Researcher: The target is a HicB family nuclease of the RNase H fold: MGLPHRLVSLSPHRLNPKAKEVVTVMRFTAVLTKEGQWYVAKAVEVEVASQGRTIEEALANLKEALELYFEDEPLPEALPEPIIATVEVAL

The starting antibody Fv is: VH: EVQLVQSGAEVKKPGSSVKVSCKASGGSISNYGISWVRQAPGQGLEWMGVIYLLLGSINYAQKFQGRVTITADESTSTAYMELSSLRSEDTAVYYCARDISDTGRKIEFGYWGQGTLVTVSS VL: NFMLTQPHSVSESPGKTVTISCTRSSGRFARGGLQWYQQRPGSAPTTVIYDDNKRLSGVPDRFSGSIDSSSNSASLTISGLKTEDEADYYCQSVDYRLNVAVFGGGTKLTVL

Co-folded model of the target and the binder:
């Protein structure tokens, strides 16, 4: 286990750079729909959405929205993993 | 250039409802957030809610939850705010405002309507 | 969600510099999450600063915004004060968890 980082007010000295900036990457599931000339991207795991003129732009904007959504909070416990399925209905 | 033009002043009795309109000219509302902000006489600005028509999402300030309804009509480029069960404390100028960016993720106003005075009196 | 606190009033002489503070009650300001609006008497608000420190088009460069993360406060600074700057100023931020906006209580700037 590495040395604990100070969480509040770091002085300018850092912990040993060779081991210790662990980035926690959380993956989110996005569902995209095309709305006219726009792509709307909605996260499944939390109620966050964004939009863009391309799929790539909509996903980039969703990433930023998710970063803002979590910025001021500790990361949650594990989010439920979504299962993606389809259902046929006769109408 | 975008302009937000609001409906005219209204005088209402307590217990009634008011519906204020906000029409965008020179631009679209469907891909921008449209917020409603009110200001009672001598008081500060108070955010009421936002609609993101393209995203299909609406968020209200807790204080107004259950009394405010924000809608929009894409075909006329018009947003609406309806406030029900009016009280004298609801006497205020009501503003609409449109977001600067069209990403659907920020509430930051670039354009403001001229305001609509709603007076609630017996 | 959080509250934004501003001084009720500030005053300063023409040509001088004034700073209006905006303090968040809990949590940190999100990056790019702070706006400043100007409201002259009898008028609708107009946007001065967005995304912490960006001026809206047409706003003079004597208006500037900043965030001090150590004190969890934002500042609007107006240098070279003019009598036309006399107005109410509001900060505004967003609770991105709830996706709701929060306004400060407003600051009356008097230019004496």
């Amino acid at each position: 286990m590495g040395l604990p980082h100070r969480l509040v007010s770091l002085s300018p000295h850092r912990l040993n750079p060779k081991a210790k900036e662990v980035v926690t990457v959380m993956r989110f599931t996005a569902v995209l729909t095309k709305e006219g000339q726009w792509y709307v991207a909605k996260a499944v795991e939390v109620e966050v959405a964004s939009q863009g003129r391309t799929i790539e732009e909509a996903l980039a904007n969703l990433k930023e929205a998710l970063e803002l959504y979590f910025e001021d909070e500790p990361l949650p416990e594990a989010l439920p993993e979504p299962i993606i399925a389809t259902v046929e209905v006769a109408l | 250039e975008v302009q937000l033009v609001q409906s005219g002043a209204e005088v209402k009795k307590p217990g009634s409802s008011v519906k204020v309109s906000c029409k965008a000219s020179g631009g679209s509302i469907s891909n921008y957030g449209i917020s409603w902000v009110r200001q009672a006489p001598g008081q500060g600005l108070e955010w009421m809610g936002v609609i993101y028509l393209l995203l299909g999402s609406i968020n209200y300030a807790q204080k107004f939850q259950g009394r405010v309804t924000i809608t929009a009509d894409e075909s006329t480029s018009t947003a609406y705010m309806e406030l029900s069960s009016l009280r004298s404390e609801d006497t205020a100028v009501y503003y609409c405002a449109r977001d600067i960016s069209d990403t659907g993720r920020k509430i930051e106003f670039g354009y403001w309507g001229q305001g609509t005075l709603v007076t609630v009196s017996s | 969600n959080f509250m934004l606190t501003q001084p009720h009033s500030v005053s300063e002489s023409p040509g001088k510099t004034v700073t209006i503070s905006c303090t968040r009650s809990s949590g940190r300001f999100a990056r790019g999450g702070l706006q400043w609006y100007q409201q002259r008497p009898g008028s609708a608000p107009t946007t001065v600063i967005y995304d912490d420190n960006k001026r809206l088009s047409g706003v003079p460069d004597r208006f500037s915004g900043s965030i001090d993360s150590s004190s969890n406060s934002a500042s609007l600074t107006i240098s070279g004060l003019k009598t036309e700057d006399e107005a109410d100023y509001y900060c505004q931020s967003v609770d991105y968890r709830l996706n709701v906006a929060v306004f400060g209580g407003g600051t009356k700037l008097t230019v004496l």

Where do they meet?

Modeller: The heavy chain (HC) covers target strand residues around W38 and Q51 and reaches helical N61 and A65. The light chain (LC) meets L68, Y69 and acidic E71, D72 and E73. Numbering is sequential along each chain, and residues without HC or LC belong to the target. All structures and outcomes here are computed predictions, untested by experiment.

Researcher: The first trial changes R to K at HC position 105, S to R at LC position 26 and A to Y at LC position 30. What happens?

Modeller: HC R105 rests on A65, LC S26 lacks steady contact, and LC A30 grazes L68 and E71. The predicted effect is neutral, so the start remains the running best. LC Y30 packs against E71 and D72, but HC T103 loses its hydrogen bond to S50, possibly offsetting that gain.

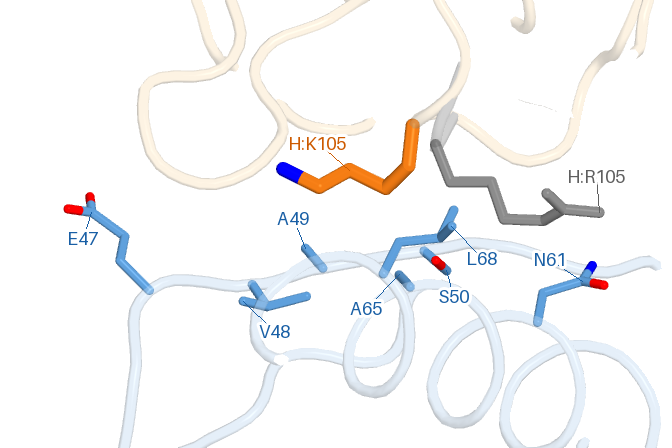
R to K at HC position 105 near A65, with the old side chain gray, the new orange and target residues blue. The close-ups each come from a single predicted structure, whose polar contacts are dashed; the text follows the consensus of the predictions, so the two can differ.

Researcher: What about D to T at HC position 102 and T to S at HC position 103?

Modeller: HC D102 touches W38 and Q51; HC T103 touches S50, Q51 and N61. This is expected to hurt. The contacts persist, including the backbone hydrogen bonds, so they don't explain why.

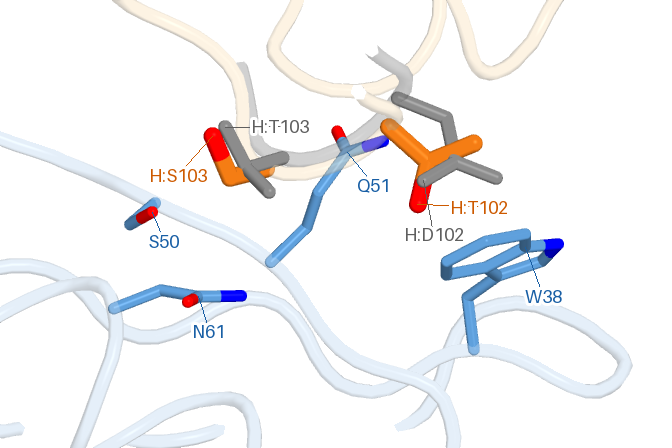
The substitutions at HC positions 102 and 103, with W38, S50, Q51 and N61.

Researcher: And in the LC, R to G at position 28, A to L at 30 and R to T at 97?

Modeller: LC R28 hydrogen-bonds to D72, LC A30 brushes L68 and E71, and LC R97 lies against Y69 and salt-bridges E73. The predicted effect is strongly negative. No reliable binding arrangement emerges. Removing arginines beside an acidic patch may contribute.

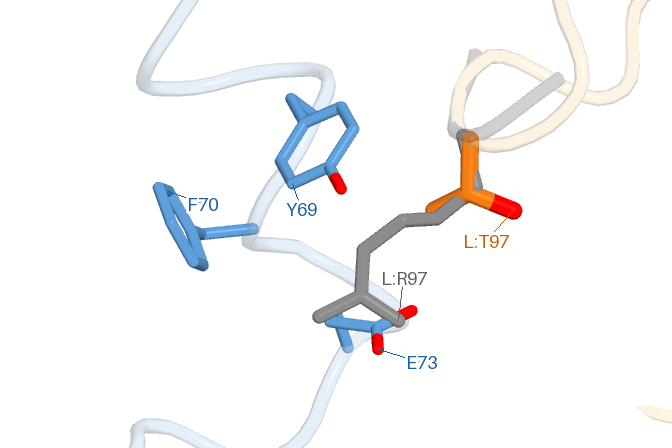
R to T at LC position 97, with Y69 and E73.

Researcher: What of A to D at LC position 30 with R to Y at LC position 97?

Modeller: Again, the alanine sits by L68 and E71, the arginine on Y69 and E73. The pair is expected to hurt. LC D30 brings negative charge near E71, and LC Y97 keeps the packing without the salt bridge, suggesting an electrostatic cost.

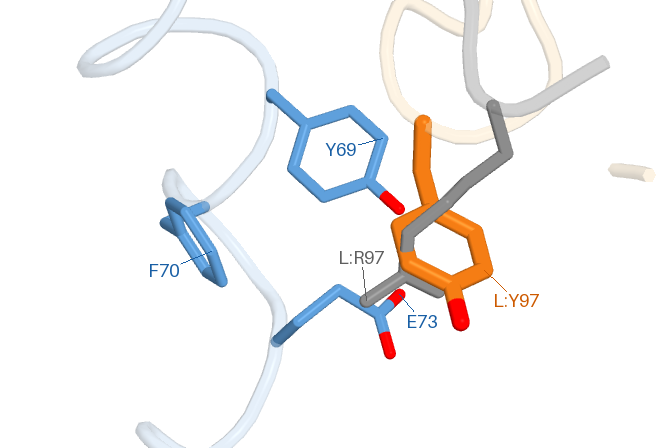
R to Y at LC position 97, with Y69 and E73.

Researcher: How about L to F at HC position 55, T to S at HC position 103 and R to D at LC position 28?

Modeller: HC L55 touches V40 and A49, HC T103 bonds to S50 and Q51, and LC R28 to D72. The prediction is negative. The antibody shifts: HC F55 covers A49, S50 and Q51, HC S103 loses the hydrogen bonds, and LC D28 sits near D72, which probably repels it.

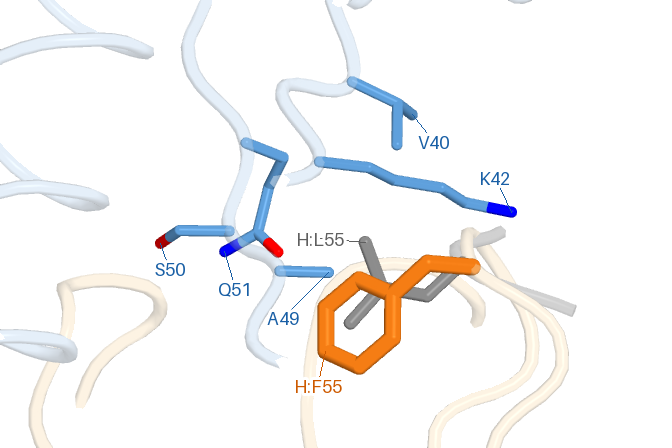
L to F at HC position 55, with V40, A49, S50 and Q51.

Researcher: And N to P at HC position 31, A to G at LC position 30 and V to I at LC position 100?

Modeller: HC N31 touches W38 and makes a backbone hydrogen bond to Q51. LC A30 skims L68 and E71, while LC V100 has no lasting contact. These substitutions are expected to help and become the running best. Contacts are unchanged. Proline may stiffen its loop, but no substitution is isolated.

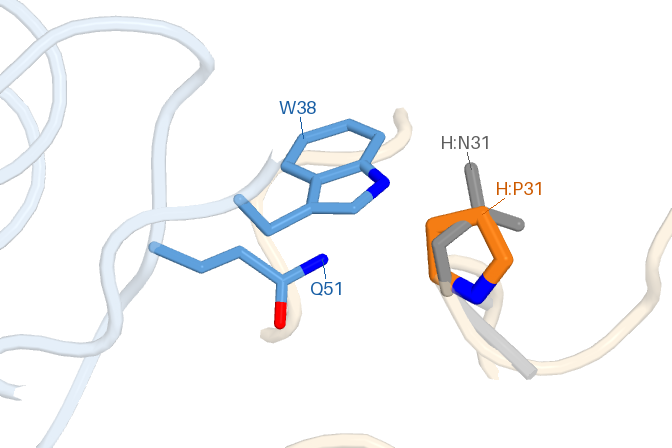
N to P at HC position 31, with W38 and Q51.

Researcher: What follows from K to F at HC position 106 and E to Q at HC position 108?

Modeller: HC K106 salt-bridges E64; HC E108 lacks steady contact. The predicted effect is positive, and both carry forward. HC F106 packs against E64 and L68, LC R31 now pairs with E64, and HC L55 gains a backbone hydrogen bond to K42. Plausibly the ring covers hydrophobic surface while the arginine takes over the charge pairing, though HC Q108 may help by removing negative charge.

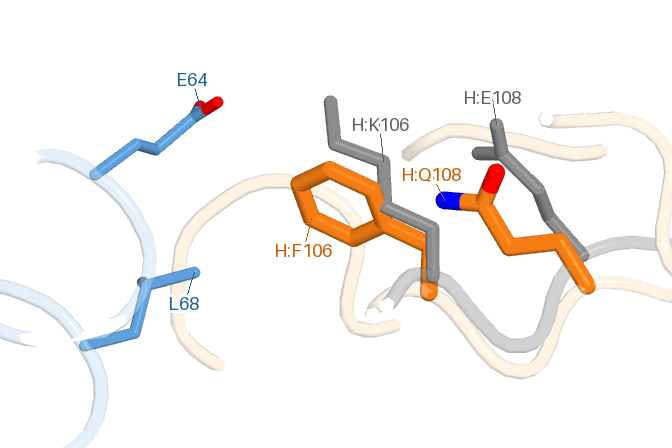
The substitutions at HC positions 106 and 108, with E64 and L68.

Researcher: What about L to Y at HC position 54, F to M at HC position 106 and R to I at LC position 97?

Modeller: HC L54 touches E35, W38, V40 and Q51; HC F106 covers E64 and L68; LC R97 meets Y69 and E73. This is expected to hurt badly. HC Y54 keeps only E35 and W38, HC M106 scarcely reaches L68, and LC I97 loses E73. The packing losses may add up.

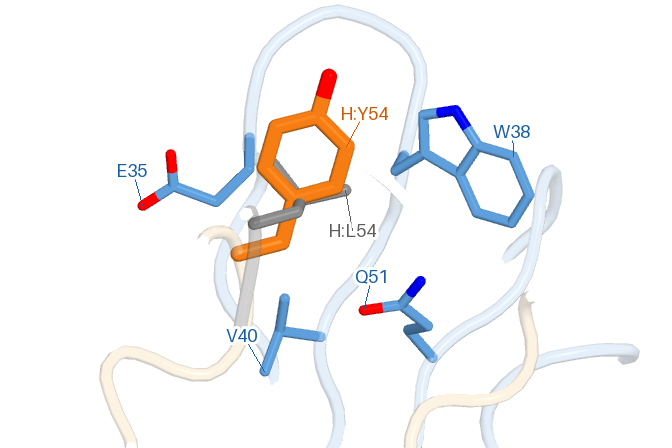
L to Y at HC position 54, with E35, W38, V40 and Q51.

Researcher: And P to L at HC position 31 with D to I at HC position 102?

Modeller: Both original residues touch W38 and make backbone hydrogen bonds to Q51. A large negative effect is predicted. HC L31 keeps those contacts, but HC I102 merely rests on Q51, and hydrogen bonds from HC T103 to Q51 and HC L55 to K42 vanish. Isoleucine may distort the loop's fit against the strand.

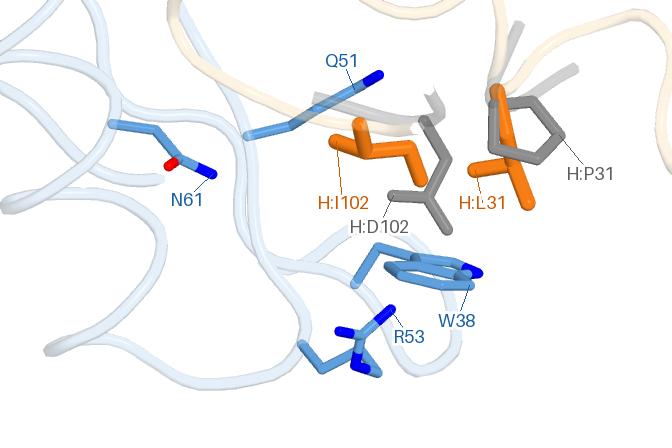
The substitutions at HC positions 31 and 102, with W38 and Q51.

Researcher: What does R to M at LC position 97 do alone?

Modeller: LC R97 lies against Y69 and E73. Essentially no change is predicted, so arginine stays. Methionine packs the same way, suggesting that a long, flexible side chain suffices here without charge.

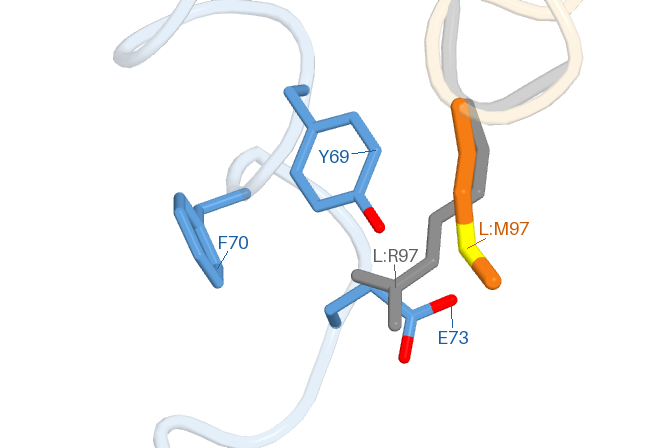
R to M at LC position 97, with Y69 and E73.

Researcher: And in the LC, G to K at position 27, R to Y at 31 and R to Y at 97?

Modeller: LC G27 grazes D72, LC R31 salt-bridges E64 and E67, and LC R97 meets Y69 and E73. The predicted effect is negative. The antibody shifts, LC K27 finds no steady partner, and LC Y97 retains the packing. LC Y31 only brushes the helix, so lost salt bridges are a plausible cause.

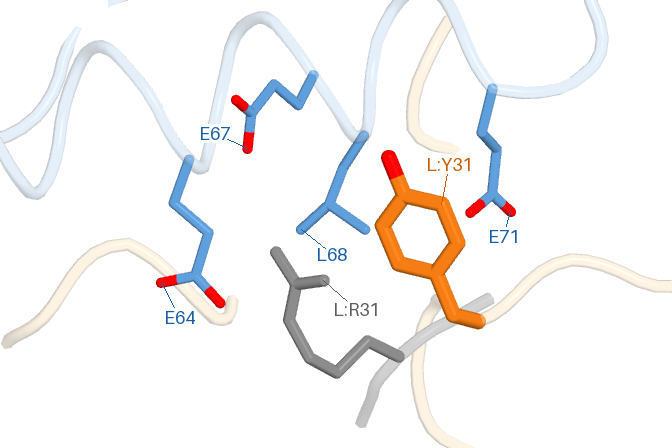
R to Y at LC position 31, with E64, E67, L68 and E71.

Researcher: How about L to Y at HC position 54, D to S at HC position 102 and G to Y at LC position 30?

Modeller: HC L54 and HC D102 both contact W38 and Q51, the leucine also E35 and V40; LC G30 skims E71. Together these are expected to hurt greatly. HC Y54 loses V40 and Q51, while HC S102 preserves its contacts. LC Y30 presses on L68 and E71, perhaps displacing LC R31, which stops packing against E64.

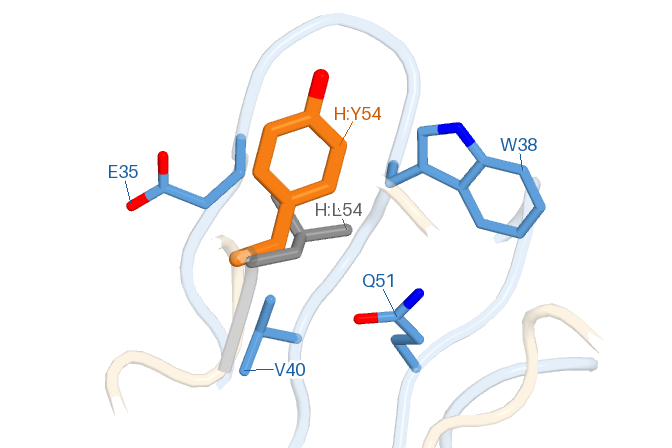
L to Y at HC position 54, with E35, W38, V40 and Q51.

Researcher: What about R to T at HC position 105?

Modeller: HC R105 rests on A65. The substitution is expected to help and joins the running best. Threonine still touches A65, while HC L54 and HC L55 lose V40, so contacts don't explain the gain. A compact, uncharged side chain may fit more easily.

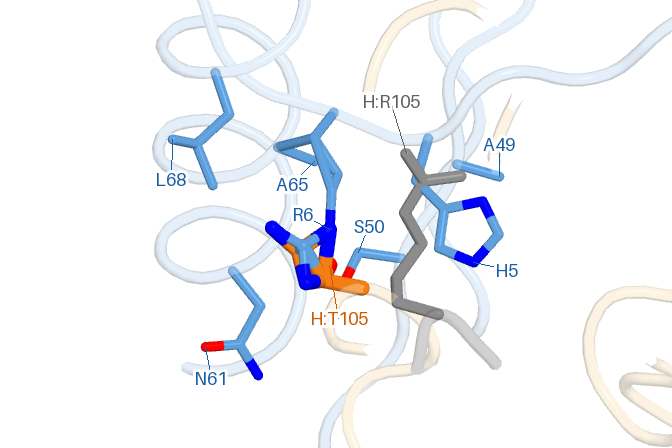
R to T at HC position 105, with N61, A65 and L68.

Researcher: And T to I at that position?

Modeller: HC T105 touches A65. The prediction is neutral, and threonine stays. Isoleucine additionally reaches N61 and E64 without benefit. Both are beta-branched, so shape may matter more than the hydroxyl.

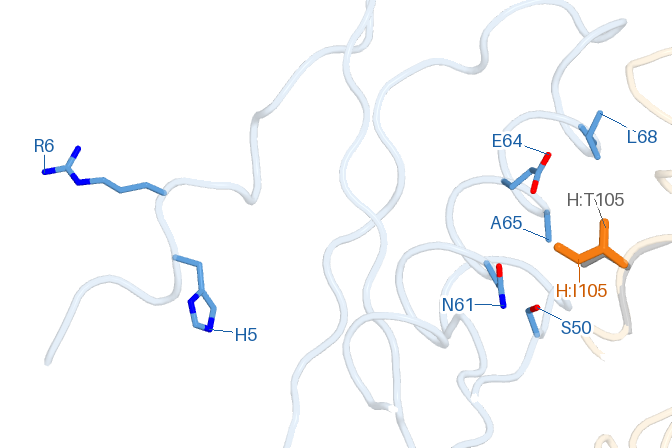
T to I at HC position 105, with N61, E64 and A65.

Researcher: What of L to Q at HC position 53?

Modeller: HC L53 has no stable target contact. No real effect is expected, so leucine remains. Glutamine also stays unengaged, which probably explains the tolerance, although LC R97 gains a hydrogen bond to the Y69 backbone.

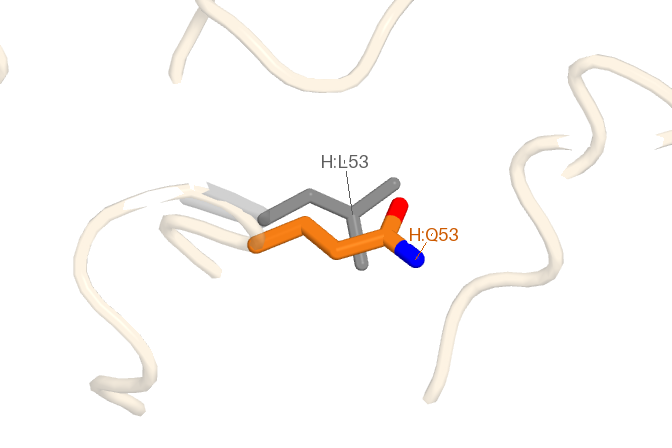
L to Q at HC position 53, with no target residue close enough to draw.

Researcher: And L to Y at HC position 54 with R to K at LC position 28?

Modeller: HC L54 now touches W38 and Q51; LC R28 salt-bridges E71 and D72. The predicted effect is neutral, and neither is kept. HC Y54 trades Q51 for E35, while LC K28 loses the salt bridges but keeps packing and a backbone hydrogen bond with D72. The earlier setbacks with HC Y54 may therefore reflect its accompanying substitutions.

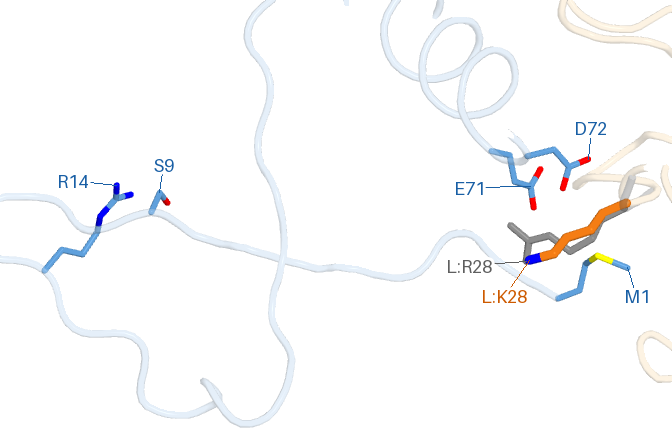
R to K at LC position 28, with E71 and D72.

Researcher: Which design is best overall?

Modeller: The one carrying HC P31, HC T105, HC F106, HC Q108, LC G30 and LC I100. Their combined predicted effect is strongly positive, and the interface is confidently modelled: VH: EVQLVQSGAEVKKPGSSVKVSCKASGGSISPYGISWVRQAPGQGLEWMGVIYLLLGSINYAQKFQGRVTITADESTSTAYMELSSLRSEDTAVYYCARDISDTGTFIQFGYWGQGTLVTVSS VL: NFMLTQPHSVSESPGKTVTISCTRSSGRFGRGGLQWYQQRPGSAPTTVIYDDNKRLSGVPDRFSGSIDSSSNSASLTISGLKTEDEADYYCQSVDYRLNIAVFGGGTKLTVL

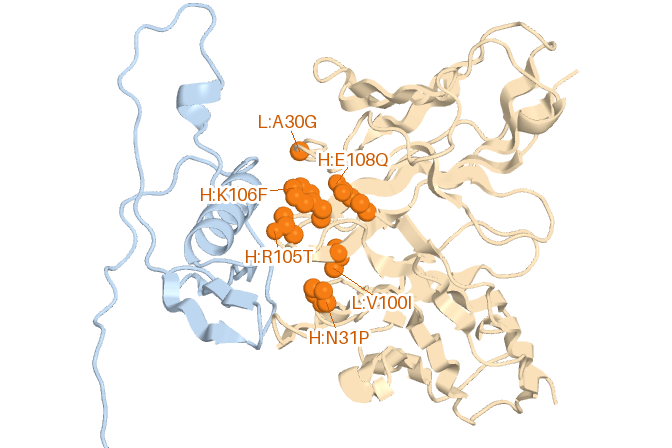
The final complex, with the target pale blue, the binder pale orange and substituted side chains as orange spheres.

Researcher: What does this target want from a binder?

Modeller: Along the strands, the predictions favor HC P31 and HC D102 against W38 and Q51, HC T103 bonding to S50, and leucines at HC positions 54 and 55. Along the helix, they favor threonine or isoleucine at HC position 105, and aromatic HC F106 and LC Y96 on L68. The acidic residues appear to suit LC R31 and a basic residue at LC position 28, while LC position 97 accepts arginine or methionine against Y69 and E73.

The predictions disfavor acidic residues at LC positions 28 and 30, and replacing HC D102, HC T103, HC F106 or LC R31. Those warnings all come from combined substitutions, so each position's share remains uncertain.